Researcher: An arginine on a helix of the target, the REDY-like protein HapK from Sphingomonadaceae, meets polar and nonpolar residues alike on our 83-residue minibinder.

The target is: MARFHIVFNTAAKPGRGEEYSEWCRVQHFPDIMRVPGLVSAKRFKVMGKGGEDQDRFVAILEVECDDPRDVMREIGRRNGTPEMPGSDCYDPASVTVTFTELEGEWNAAA

The starting binder is: MKYIISFEDVGEEEREAKSRDEAIAIGHGVLVAKLVDEEIITKDEAAALELQSFVKGENIEAVVVRDPKSGVAWAMLVEEVEE

Backbone model:
């Protein structure tokens, strides 16, 4: 097993950023965390240059597994089922996915 | 254009296709042939399978192949290969 991050960049449909964030908080990310291999998940709101809301979000799923694509496929298998109800609040065409392997980690001293 | 098509059991294939839709069709055919050959489904069940994308992104499409009667599903990823 190795440590990976699956990085998503997504956009809410216009004007639906808060709806997307609430659905993620209450429903989607709790369901994702039940997927085998998930270690942690962090979700970030993309900041505009003038501080403006971009309705774009980055999600970083930390997984421990043999192949992070297996985790991605399992999320897909569950998506839209009672285990992981879907939502129409985001733009599927906006999605990019990057699979990364942990190469190093540094922590600030306490 | 080249695509990497990968399946639940860590198998992957690199295929040339004219479009992502063609790559998905190729991957669907490979998956179905394996399922029928291993007697996991019948040919009639294979003809009834439904495809739905759950990620339709810029660089990847993730597709679920589902038997509407049983609810059993298989997932594949189709990724564009960049230079």
């Amino acid at each position: 097993m190795a440590r990976f991050h699956i990085v998503f960049n997504t956009a809410a449909k216009p004007g639906r950023g808060e709806e997307y964030s609430e659905w993620c908080r209450v429903q989607h990310f709790p369901d994702i965390m039940r997927v085998p291999g998930l270690v942690s998940a962090k979700r970030f709101k993309v900041m505009g240059k003038g501080g403006e809301d971009q309705d774009r979000f980055v999600a970083i799923l930390e997984v421990e597994c043999d192949d992070p694509r297996d985790v991605m496929r399992e999320i897909g298998r569950r998506n839209g089922t009672p285990e992981m109800p879907g939502s129409d609040c985001y733009d599927p065409a906006s999605v990019t996915v990057t699979f990364t392997e942990l190469e190093g980690e540094w922590n600030a001293a306490a | 254009m080249k695509y990497i098509i990968s399946f639940e059991d860590v198998g992957e294939e690199e295929r040339e296709a004219k479009s992502r839709d063609e790559a998905i069709a190729i991957g669907h055919g490979v998956l179905v042939a394996k399922l029928v050959d291993e007697e996991i489904i019948t040919k009639d069940e294979a003809a009834a399978l439904e495809l739905q994308s759950f990620v339709k992104g810029e660089n990847i499409e993730a597709v679920v192949v589902r038997d509407p009667k049983s609810g059993v599903a298989w997932a594949m990823l189709v990724e564009e290969v960049e230079e």

Modeller: That is the target's R73, which hydrogen-bonds to the binder's S6 and F7 backbone and lies against its A75 and L77. Nearby are the target's R69 and R77, and a nonpolar patch of M72, V95, V97 and F99. All structures and outcomes here are predictions, not experimental results.

Researcher: What is the expected effect of the binder mutations V10H/A73Y?

Modeller: Much weaker predicted binding, with no reliable pose. The binder's loop residue V10 has no steady target contact, while its strand residue A73 grazes the target's R77. Tyrosine may crowd that spot, but the mutations aren't separated. The start remains the working design.

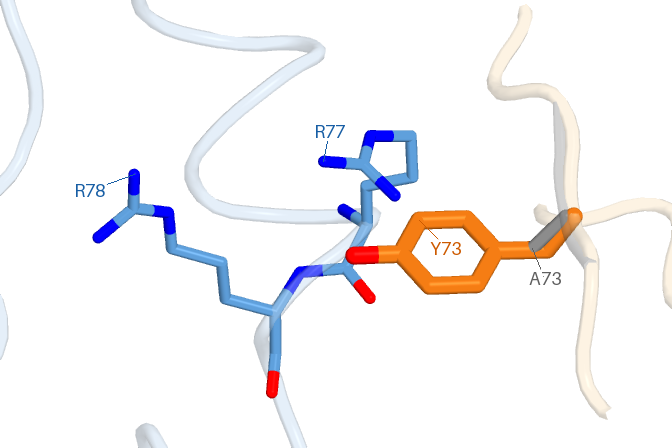
A73Y laid onto the earlier pose by the target's R77 and R78, with the old side chain gray, the new one orange and target residues blue. The close-ups each come from a single predicted structure, whose polar contacts are dashed; the text follows the consensus of the predictions, so the two can differ.

Researcher: Does V55D enhance binding?

Modeller: No, it is predicted to reduce it sharply, so we drop it. The strand residue V55 rests on the target's M72 and V95, whereas aspartate yields no dependable pose. Burying a charge against nonpolar side chains is probably too costly.

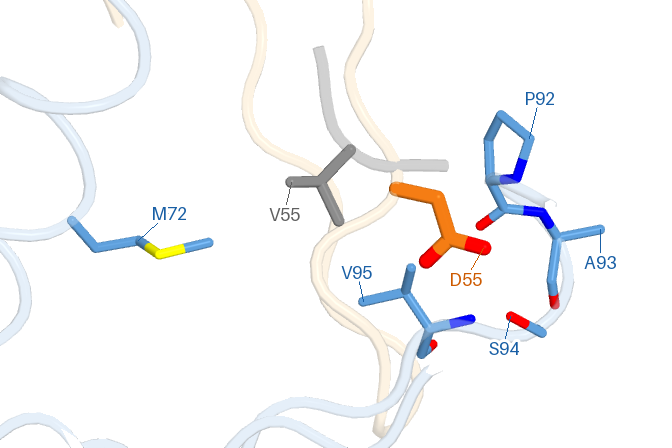
V55D laid onto the earlier pose, near the target's M72, P92 and V95.

Researcher: Does E8D undermine the working design?

Modeller: No, it is predicted to build on it, and we keep it. The loop residue E8 forms a salt bridge with the target's R77, and D8 pairs with both R73 and R77. The shorter side chain seems to place its charge better between those arginines.

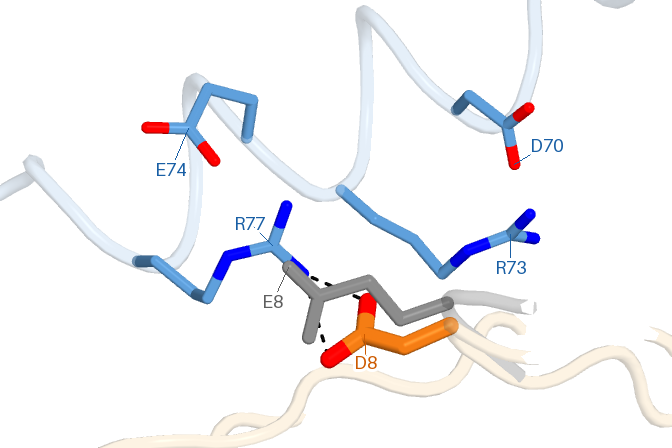
E8D with the target's D70, R73, E74 and R77.

Researcher: Would swapping to S6Q/R66D improve our hit?

Modeller: No, it is a large predicted setback, and we discard it. On the binder's strands, S6 hydrogen-bonds to the target's R73 and R66 to the backbone of its R77. The candidate has no convincing pose. Glutamine may be too long, or aspartate unable to donate arginine's hydrogen bond.

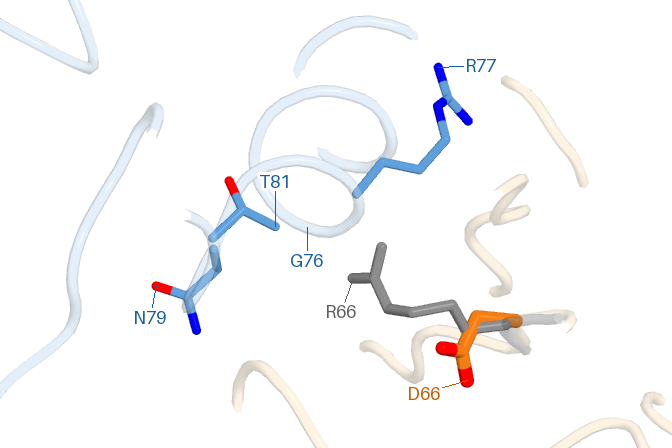
R66D laid onto the earlier pose, near the target's G76, R77, N79 and T81.

Researcher: What should A73I do to binding?

Modeller: It is expected to diminish it, so alanine stays. The light touch on the target's R77 gives way to an uncertain pose, suggesting there is little room for a branched side chain.

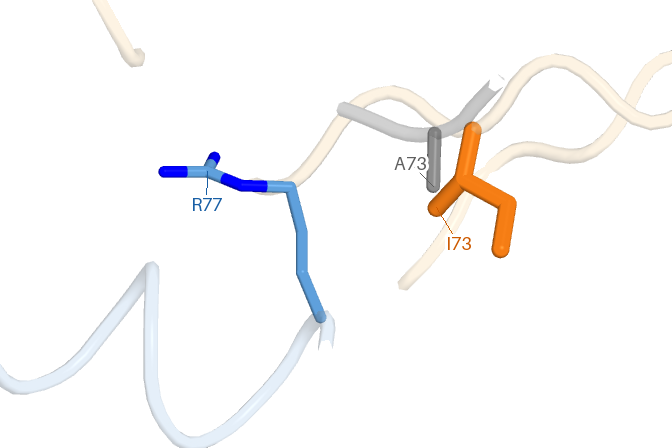
A73I beside the target's R77.

Researcher: Does the V55I candidate bind better?

Modeller: No, predicted binding is about the same, so we keep valine. Isoleucine covers the same target residues, M72 and V95, preserving the nonpolar match. The binder's D8 gains packing against R73, and its F54 trades the target's N79 for M72.

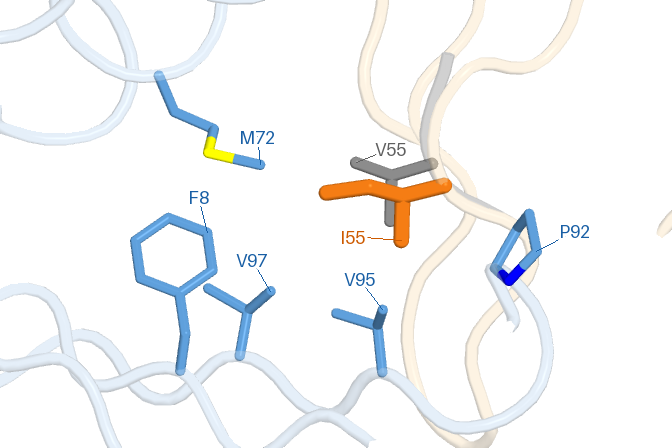
V55I with the target's F8, M72, P92, V95 and V97.

Researcher: Does V55I/A73G undercut what we have?

Modeller: No, it improves predicted binding and becomes the working design. I55 still sits on the target's M72 and V95, and glycine, like alanine, only grazes its R77. Since V55I alone is neutral, the gain points to A73G, at least alongside isoleucine. Removing the methyl may ease the fit.

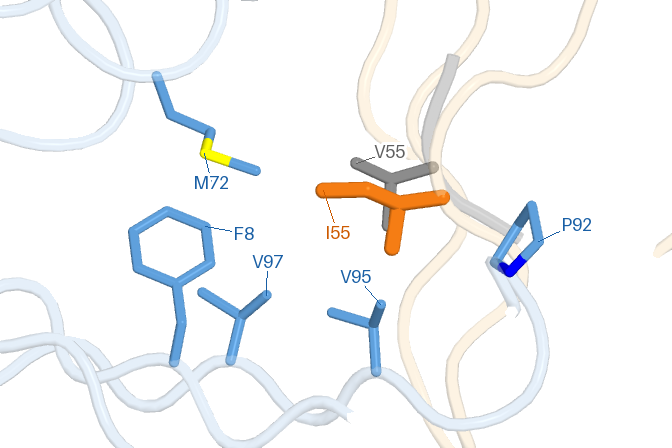
V55I in this candidate, with the target's F8, M72, P92, V95 and V97.

Researcher: Would switching to E80K be an improvement?

Modeller: Yes, a predicted improvement, and it carries forward. Neither residue at this strand position steadily touches the target, so the contacts don't explain why reversing the charge helps.

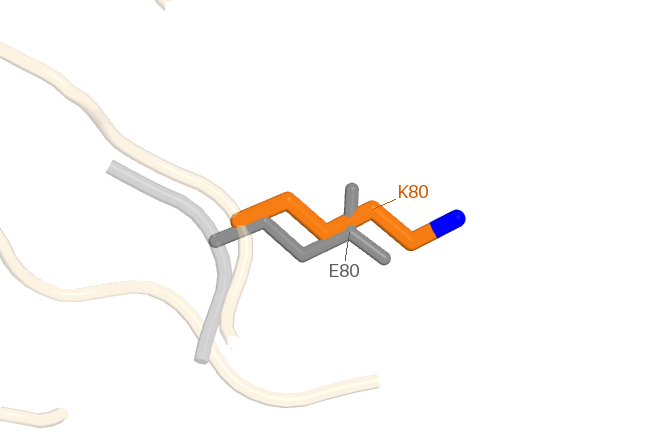
E80K, with no target residue close enough to draw.

Researcher: What do you expect from F7A/R66Y?

Modeller: Greatly diminished binding is expected, with no trustworthy pose, so we reject it. Beforehand, F7 brushes the target's R73, and R66 hydrogen-bonds to the backbone of its R77 and N79. Tyrosine may not reproduce those bonds, or alanine may leave the binder's loop poorly supported.

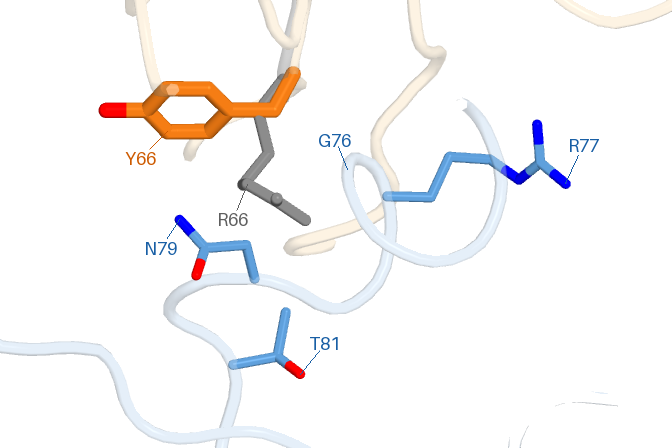
R66Y laid onto the earlier pose, near the target's G76, R77, N79 and T81.

Researcher: Does I40V strengthen binding?

Modeller: No, predicted binding is essentially unaltered, and isoleucine stays. This loop position makes no lasting target contact with either side chain.

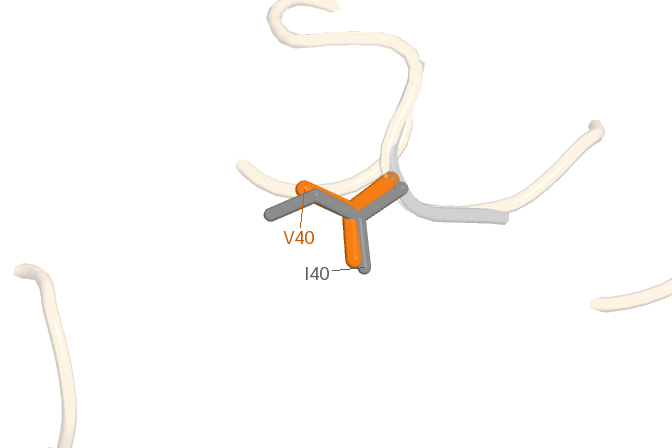
I40V, with no target residue within drawing range.

Researcher: Does E50N/V65F/M76F undermine the working design?

Modeller: Yes, predicted binding falls, so we pass on it. None of these strand positions steadily touches the target beforehand, and afterwards only F76 brushes its R73. The binder's D8 gains packing on R73 but approaches the target's like-charged D70, and R66 loses its bond to the N79 backbone. Repulsion may contribute, though no single mutation can be blamed.

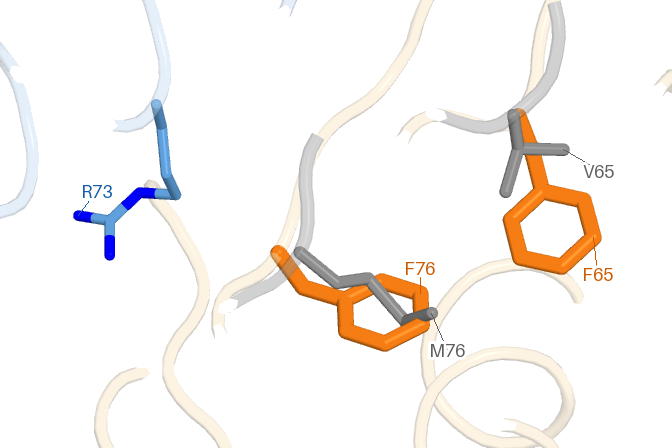
M76F and V65F with the target's R73.

Researcher: Would moving to V30I/V63A help?

Modeller: Yes, it is a predicted gain, and we adopt both. Position 30, on a helix, and 63, on a strand, lack steady target contact before and after. However, the binder's K56 now leans on the target's P92, and its E79 on R69. Repacking within the binder may adjust its face.

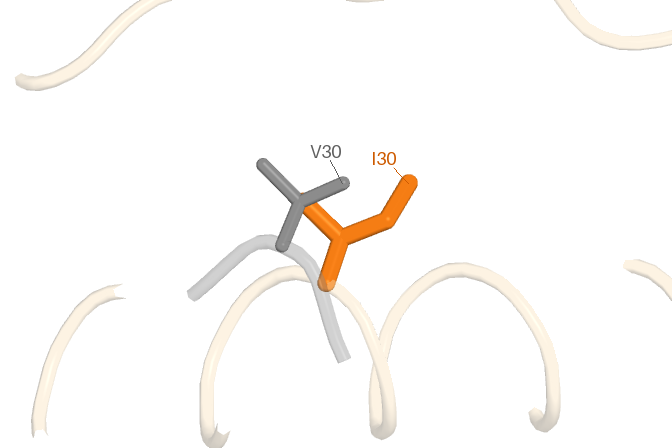
V30I, with no target residue near enough to show.

Researcher: What is the expected effect of E50N/M76F/E82P?

Modeller: It is expected to enhance binding, and all three carry forward. F76 again brushes the target's R73, while position 50 and loop position 82 still make no steady contact. The binder's I55 gains packing on the target's M72, and V64 on G76, though D8 loses packing on R77 and R66 its bond to N79. Compared with the earlier triple, V65F is absent, E82P is present and the background differs, so the cause stays open.

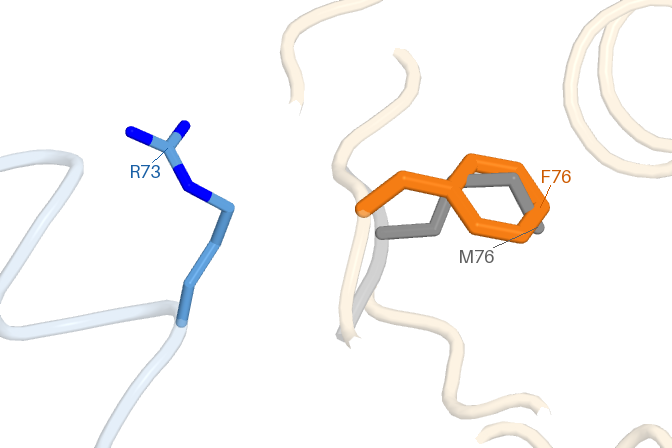
M76F beside the target's R73.

Researcher: Does G73E enhance binding?

Modeller: No, it is predicted to reduce it greatly, so glycine stays. Glutamate presses against the target's R77, which glycine only skims. The binder's F54 loses its backbone bond to the target's Y90, and K56 its bond and packing with P92, while E58 and N59 gain contacts around V95 and T96. Despite the complementary charge, the added bulk seems to shift the binder.

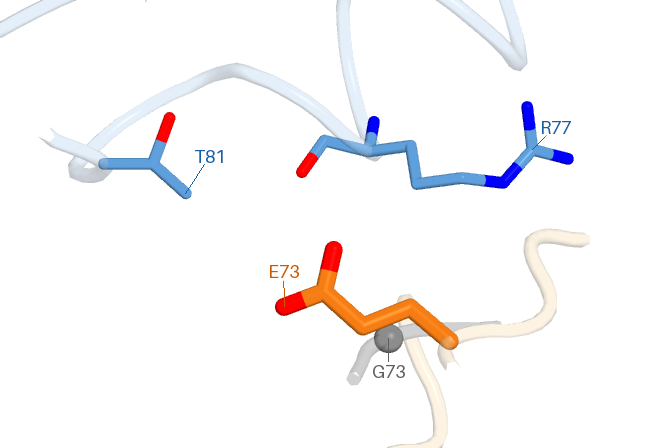
G73E with the target's R77 and T81.

Researcher: Does I40V/Q52H set the working design back?

Modeller: No, it is predicted to keep pace, and we don't adopt it. Position 40 still has no steady contact. On the strand, histidine gains a faint touch on the target's N79 that glutamine lacks, apparently too little to matter.

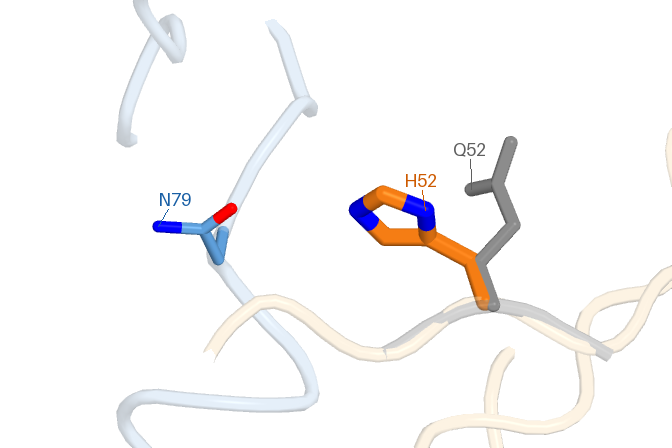
Q52H near the target's N79.

Researcher: Would swapping to D67L improve our hit?

Modeller: No, it is a lateral change in predicted binding, so aspartate stays. Neither residue at this strand position steadily contacts the target. The binder's R66 regains its bond to the target's N79 backbone while V64 leaves G76, perhaps an even trade.

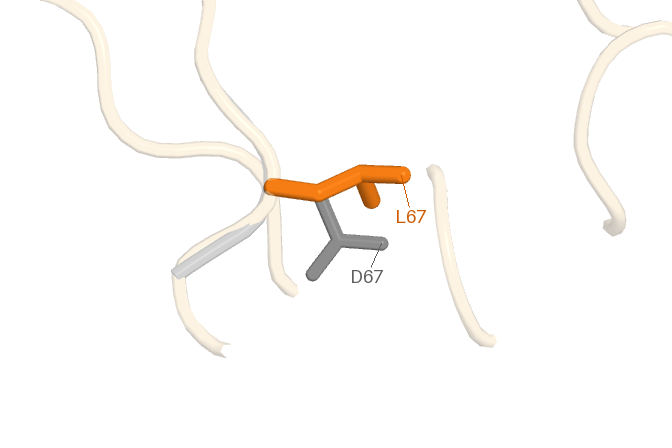
D67L, with no target residue close enough to draw.

Researcher: Which design is best overall?

Modeller: The one carrying E8D/V30I/E50N/V55I/V63A/A73G/M76F/E80K/E82P. Its predicted binding is far better than the start's, with a confidently modelled interface.

Its sequence is: MKYIISFDDVGEEEREAKSRDEAIAIGHGILVAKLVDEEIITKDEAAALNLQSFIKGENIEAAVVRDPKSGVGWAFLVEKVPE

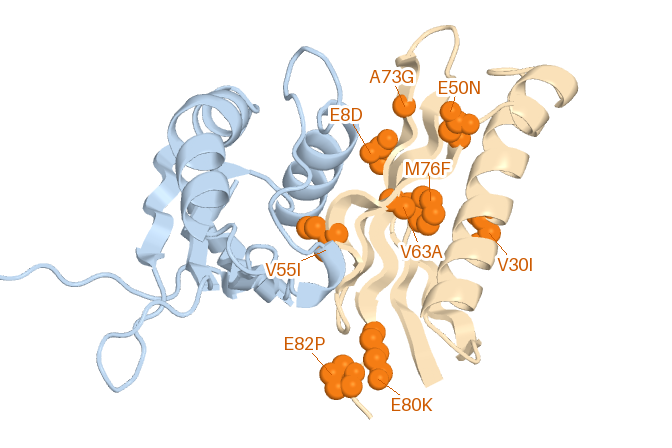
The final complex, with the target pale blue, the binder pale orange and side chains that differ from the start as orange spheres.

Researcher: What does this target want from a binder?

Modeller: The predictions favor surrounding the target's R73 with a short acid at binder position 8, hydrogen bonds from S6 and the F7 backbone, and nonpolar contact from A75 and L77. The binder's E79 pairs with the target's R69, and its R66 bonds to the R77 backbone.

They also favor nonpolar cover: valine or isoleucine at 55 on the target's M72 and V95, I60 on V97 and F99, V64 on G76, and F54 on I75, G76 and N79. Backbone bonds join the binder's F54 and K56 to the target's Y90 and P92.

Binder position 73 does best tiny, preferably glycine. The predictions argue against bulk there, even with an attractive charge, and against aspartate at 55. They also suggest caution in replacing S6, F7 or R66, although those mutations appear only in pairs.